# Mutating a minibinder against a Variovorax glycoside hydrolase

The target is a glycoside hydrolase family protein from an unclassified Variovorax.

Target sequence: MANENMSMSASGRAELRRREDVRLQYYNDLANNCTFGVGALAHHGPCTAEELVRPVTAAQVDAQLAARLHTAEAGVRRHVNRQTLTQAQFDALVSYTFNLGVRGARSVLDAANRGADADVVTHMNNNVFVRPRDAQGRRLRAIRSQGLANRRLEETAPFRPTQPNTRPAR

Starting binder sequence: MSKVKELLKLLVEEKKGELKASKSIEEAVEKLYDLVFIAEEELGEEIDDEEFAEVLGLVIKIAQ

Structure prediction before any mutation:
Amino acid sequence: MANENMSMSASGRAELRRREDVRLQYYNDLANNCTFGVGALAHHGPCTAEELVRPVTAAQVDAQLAARLHTAEAGVRRHVNRQTLTQAQFDALVSYTFNLGVRGARSVLDAANRGADADVVTHMNNNVFVRPRDAQGRRLRAIRSQGLANRRLEETAPFRPTQPNTRPAR
Amino acid sequence: MSKVKELLKLLVEEKKGELKASKSIEEAVEKLYDLVFIAEEELGEEIDDEEFAEVLGLVIKIAQ
Repeated sequence: MANENMSMSASGRAELRRREDVRLQYYNDLANNCTFGVGALAHHGPCTAEELVRPVTAAQVDAQLAARLHTAEAGVRRHVNRQTLTQAQFDALVSYTFNLGVRGARSVLDAANRGADADVVTHMNNNVFVRPRDAQGRRLRAIRSQGLANRRLEETAPFRPTQPNTRPAR
Repeated sequence: MSKVKELLKLLVEEKKGELKASKSIEEAVEKLYDLVFIAEEELGEEIDDEEFAEVLGLVIKIAQ
């Protein structure tokens, strides 16, 4: 089976930690959902006052990251088994799957499994919206997240056509 | 499968021609958000983010 022995690289894991805004606390994420540790959803809507002061240890975060990472890696291996991935491509798919869950990532994983790199790029680049909540927990109109768009730019790079030594500015 | 996701998928199928006729994939995605609003208001429930991303993938395929 293609990719069955692959794991996210050390550099990929470091980038994932950066993208996921790992914290030793509960916090309200960009969509105003109560979140803790490595982007784990506690519940929809904002954290309670008790949750905001609830301790989260480094060990809890490390265990949470490892479990979610293993789930995302397994999802990529399971759904992309007919096309050999580069390490950079595998890392990108794991990062995307970590972000959206295995079911949420299926259109991208299926495109990767067909070797349809342009479709991978298209599907990733159109998943850049958040549906925020107000202080009462009500879902607001979707907005484009520049942070998600920047993440998708990074995640699509291993699937975009190679360009002759042209570096993105700035 | 949640009832909101099920209704949303029915709405997407019902509007498939309109989604496919969109000027861009971005326009089709905007139409999807209108359908989400309709489905959530109809059922008084919210679709979760993973389920939404699944339907988003379907809409992008329609509009390609």

All structures and binding outcomes here are computed predictions, and none has been measured.

## Mutant 1

The starting binder, our first template, receives E26A, Y33L and E40R. Its E26 grazes target N126, Y33 rests against target F129, R131 and A142, and E40 forms a salt bridge with R131.

The mutant is predicted to associate far less readily than the template, and no reliable pose emerges. Losing the aromatic ring and placing a positive charge near R131 may both contribute.

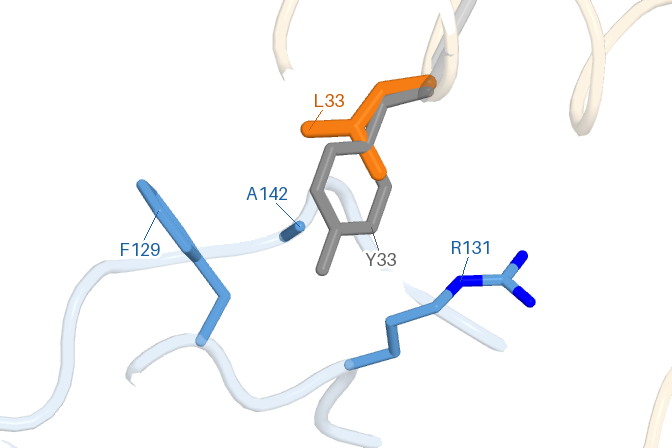
Y33L overlaid on the template's pose, with the old side chain gray, the new one orange, and target F129, R131 and A142 blue. Throughout, dashed lines are the polar contacts of just the one model drawn; some don't hold up in repeat predictions, and the text doesn't count them.

## Mutant 2

Next come E46L, A53Y and G57Q. Binder loop residue E46 pairs with target R133 and R139. In helix 3, A53 meets target G104, and G57 brushes target S107 and H123.

Benchmarked against the template, this mutant ranks far lower for predicted binding. It cannot be placed with confidence; lost salt bridges and crowding by larger side chains are both plausible causes.

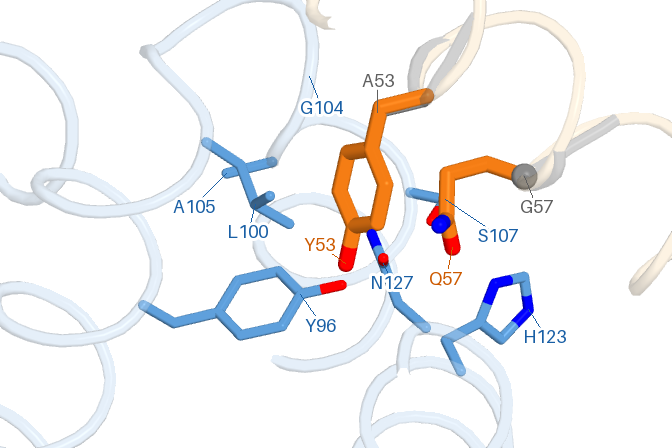
A53Y and G57Q overlaid on the template's pose, near target L100, G104, S107 and H123.

## Mutant 3

This mutant combines K5A, I25V and V29Y. Binder K5 lies near the similarly charged target R103, while I25 and V29 in helix 2 contact target N126 and F129, respectively.

With these mutations, the predicted verdict is impaired binding, and the pose is uncertain. Disturbed helix 2 packing may outweigh any relief from repulsion.

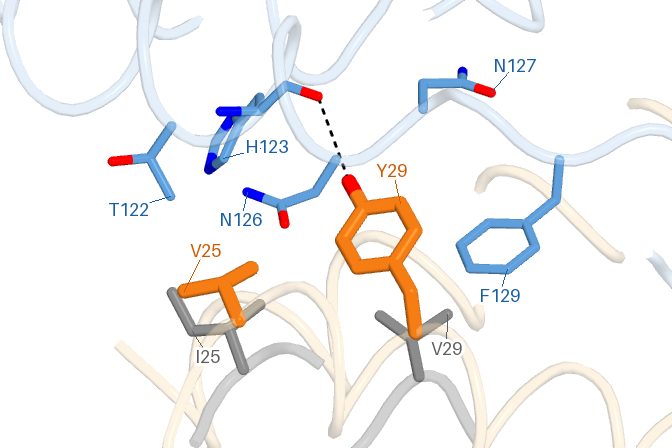
V29Y and I25V beside target H123, N126, N127 and F129.

## Mutant 4

L56Y replaces a helix 3 leucine that leans on target N127.

Predicted recognition of the target is about equal to the template's, so leucine stays. The binder shifts, and Y56 only skims target T122, H123, N126 and N127. Binder E26 gains a salt bridge to target R144 while E50 loses its hydrogen bond to the target R103 backbone, suggesting that gains and losses cancel.

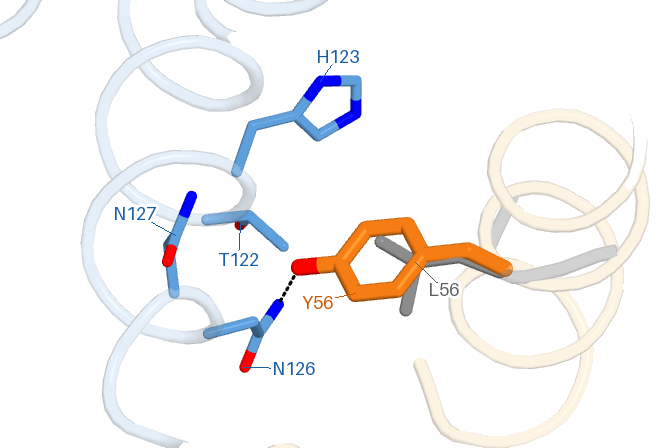
L56Y near target T122, H123, N126 and N127, with the old binder overlaid on the new pose.

## Mutant 5

L56V shortens the same leucine beside target N127.

This mutant is predicted to associate more readily and becomes the template. V56 keeps the contact, binder A53 gains packing with target L100 and a backbone hydrogen bond to N127, and binder F52 replaces Y33 against target R131. A smaller side chain probably lets helix 3 settle more snugly.

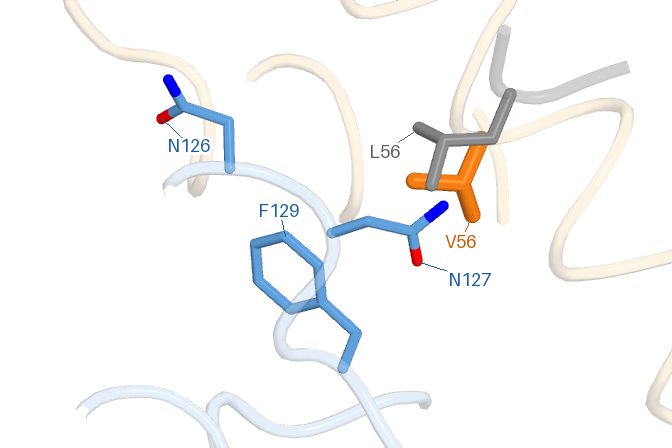
L56V beside target N126, N127 and F129.

## Mutant 6

L58E puts a charge at a helix 3 position with no lasting target contact.

Against the template, it ranks about equally for predicted binding and is not kept. The glutamate also finds no steady partner, which likely explains the indifference.

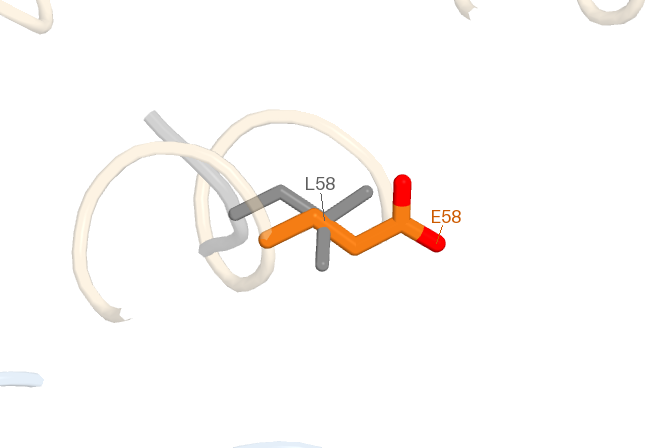
L58E, with no target residue near enough to draw.

## Mutant 7

E26F replaces a helix 2 glutamate that now rests against target F129.

The computed verdict is weaker binding. F26 contacts target F129 and R144 and makes a backbone hydrogen bond to target N126, but binder D48 loses a salt bridge to target R103. That distant loss may outweigh the local gains.

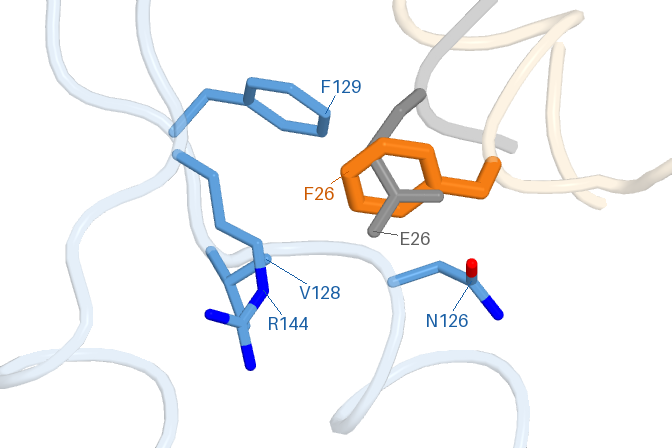
E26F among target N126, V128, F129 and R144.

## Mutant 8

E50R reverses a charge in helix 3. Binder E50 nestles against target G101 and R103, hydrogen-bonds to the backbone of target V102 and R103, and forms a salt bridge with R103.

Predicted recognition is far poorer than in the template, with no dependable pose. Arginine cannot accept backbone hydrogen bonds as a carboxylate does, and it probably repels R103.

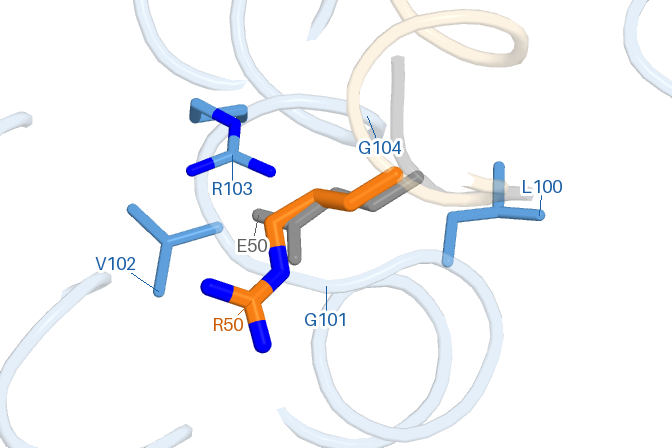
E50R overlaid on the template's pose, beside target G101, V102 and R103.

## Mutant 9

D34M changes a helix 2 aspartate that forms a salt bridge with target R141.

The mutant is expected to associate less readily than the template. Methionine still touches R141, but the binder moves and its D49 loses a salt bridge to target R139. Nonpolar contact seems a poor substitute for the charge pair.

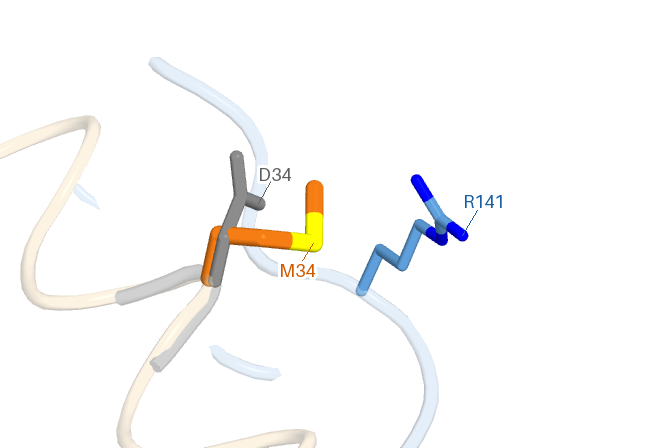
D34M beside target R141, with the old binder overlaid on the new pose.

## Mutant 10

E30F, E46F and I60W introduce three aromatic side chains. Binder E30 grazes target R141, E46 pairs with target R133, and I60 sits against target H123 and N126.

Compared with the template, the mutant ranks far lower for predicted binding and has no trustworthy pose. Crowding at position 60 or the missing loop charge could be responsible.

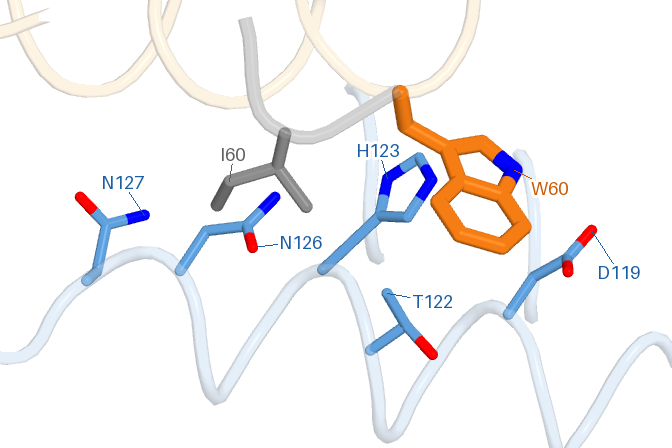
I60W near target T122, H123, N126 and N127.

## Mutant 11

V29I adds one carbon to the helix 2 valine touching target F129.

The predicted verdict is improved binding, and V29I joins L56V in the template. I29 has the same partner, so the contacts alone do not explain the gain; it may fit the aromatic ring more closely.

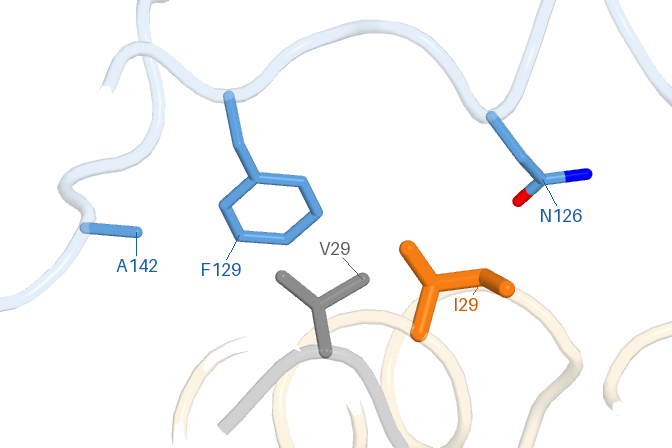
V29I beside target N126, F129 and A142.

## Mutant 12

Q64E turns the binder's last side chain, lightly touching target T122, from an amide into an acid.

Modelled recognition is far poorer than in the template. E64 lies near target D119, and binder K61 now approaches target R114. Repulsion within these like-charged pairs is the likely cause.

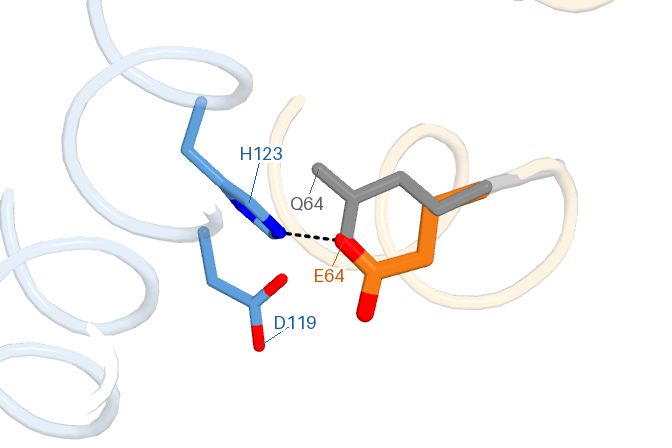
Q64E near target D119 and H123, with the old binder overlaid on the new pose.

## Mutant 13

L7M, I38D and V56T alter one position in each helix. None of the three old residues steadily contacts the target in the current template.

The mutant is predicted to associate more readily, and all three mutations enter the template. T56 lies against target N127 and binder E54 against target R103, although binder K61 nears target R114. Threonine may suit the polar asparagine while keeping valine's size, but its contribution cannot be separated from the others.

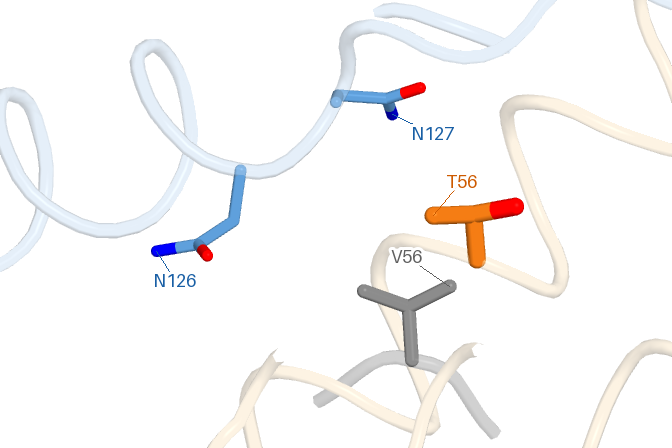
V56T beside target N126 and N127.

## Mutant 14

E50D, I60R and K61V all fall in helix 3. Binder E50 grips target G101 through R103, I60 contacts target H123, N126 and N127, and K61 lies near target R114.

Benchmarked against the template, the mutant ranks lower for predicted binding. In a shifted pose, D50 retains only the R103 salt bridge, R60 only the H123 contact, and V61 has no steady partner. Aspartate may be too short to reach the target backbone, though lost packing could matter equally.

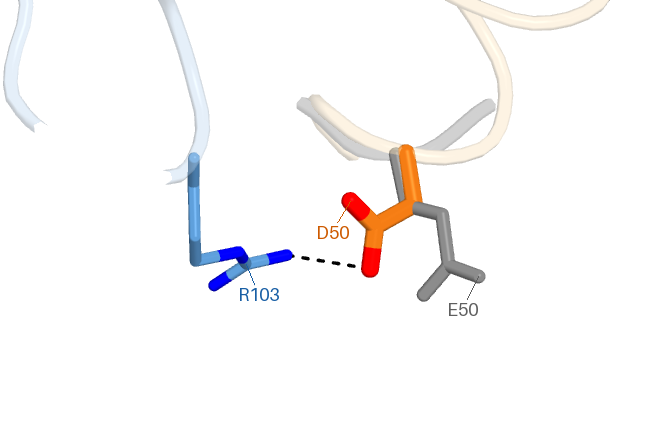
E50D beside target R103, with the old binder overlaid on the new pose.

## Mutant 15

Here the mutations are I29Q, E40D and A53M. Binder I29 contacts target N126 and F129, and E40 pairs with target R131. Binder A53 fits against target L100 and G104, its backbone hydrogen-bonded to target N127.

The computed verdict is severely impaired binding. Q29 loses steady contact, while D40 and M53 only graze the target. Added polarity, shorter reach and extra bulk, respectively, may each loosen the fit.

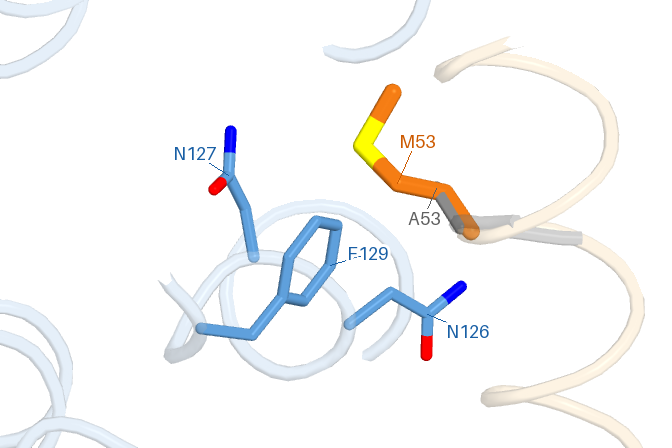
A53M near target N126, N127 and F129, with the old binder overlaid on the new pose.

## Mutant 16

I60V trims one carbon from the isoleucine spanning target H123, N126 and N127.

Predicted recognition is far poorer than in the template. V60 reaches only H123, and N127 also loses its hydrogen bond to binder A53 and its packing with binder T56. Isoleucine apparently helps seat this whole stretch of helix 3.

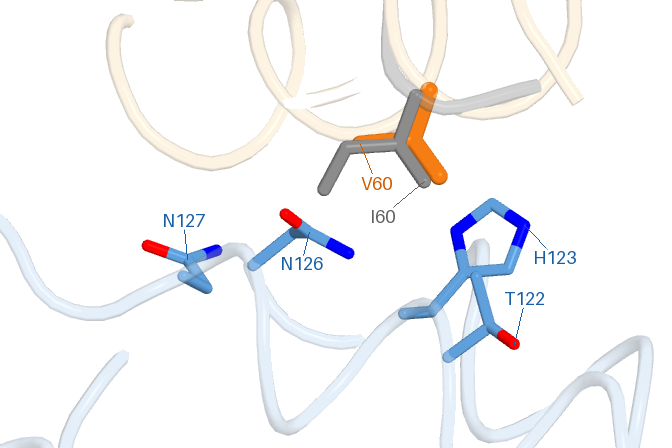
I60V beside target T122, H123, N126 and N127.

## Mutant 17

Y33H, E46D and G57S arrive together. Binder Y33 rests on target F129 and A142, E46 pairs with target R133 and R139, and G57 skims target S107, H123 and N127.

The mutant is expected to associate less readily than the template. H33 adds contact with target R141 and S57 hydrogen-bonds to S107, but D46 pairs only with R133. N127 loses its hydrogen bond to binder A53 and packing with binder I60. These losses may outweigh the gains.

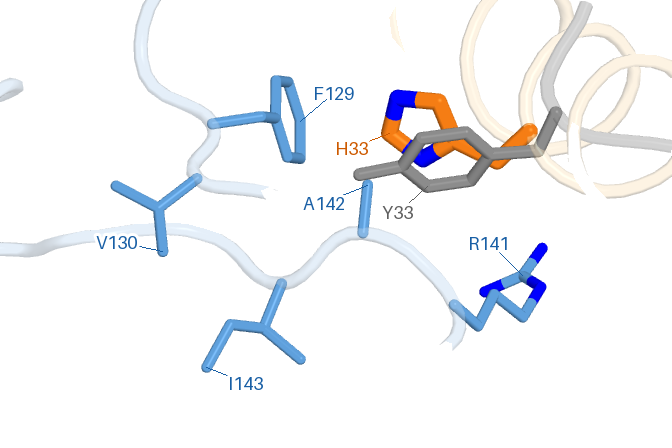
Y33H among target F129, R141 and A142.

## Mutant 18

G57T adds a side chain where the binder's glycine lightly meets target S107, H123 and N127.

It ranks about level with the template for predicted binding, and glycine stays. T57 lies against H123 in a shifted pose. New contacts from binder E26 to target N126, V128 and F129 may offset losses at binder D49 and E50.

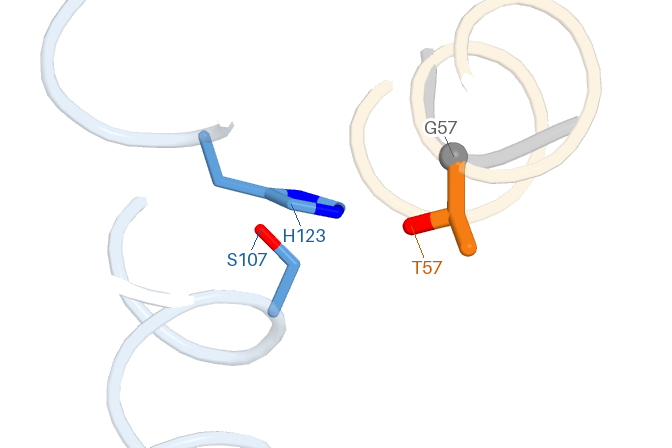
G57T near target S107 and H123, with the old binder overlaid on the new pose.

## Mutant 19

F52W enlarges a helix 3 ring set against target F129, R131 and A142.

The predicted verdict is impaired binding, so the template stands. W52 trades A142 for target V130. Despite gains elsewhere, target N127 loses interactions with binder A53, T56 and I60, suggesting that the larger ring unseats helix 3.

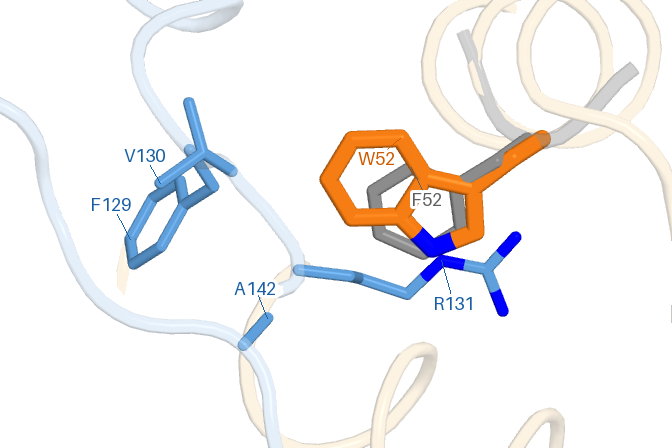
F52W among target F129, V130, R131 and A142.

## The resulting design

The best design carries L7M, V29I, I38D and L56T, the last reached through valine. Its predicted binding is far better than the starting binder's, and its interface is modelled with confidence.

Final sequence: MSKVKEMLKLLVEEKKGELKASKSIEEAIEKLYDLVFDAEEELGEEIDDEEFAEVTGLVIKIAQ

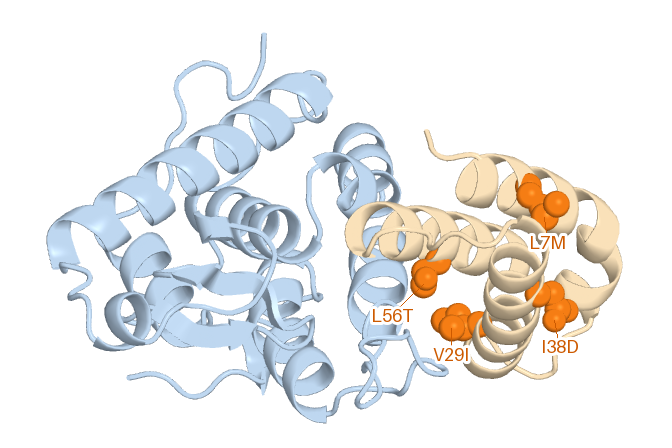
The final complex, with the target pale blue, the binder pale orange and side chains that differ from the start as orange spheres.

## What the target wants from a binder

The predictions favor closely sized packing from binder helices 2 and 3. Binder I29, Y33 and F52 surround target F129, with isoleucine preferred to valine at 29 and phenylalanine to tryptophan at 52. Around target N127, the favored binder arrangement is a small alanine at 53, a compact threonine or valine at 56, and isoleucine at 60. The evidence for Y33, A53 and T56 comes only from contacts and combined mutations.

Around this core, the predictions favor acids facing the target's arginines. Binder E50 engages both the backbone and the charge of target R103, D34 pairs with target R141, and E40, E46 and D49 meet target R131, R133 and R139. Neutral glutamine suits binder position 64, where it hydrogen-bonds to target D119 and H123.

The binder tolerates threonine at 57 and glutamate at 58 without predicted benefit. The predictions argue against a positive charge at 50, an acid at 64, methionine at 34, phenylalanine at 26, and changes that loosen helix 3 from target N127, even removing a single carbon at 60.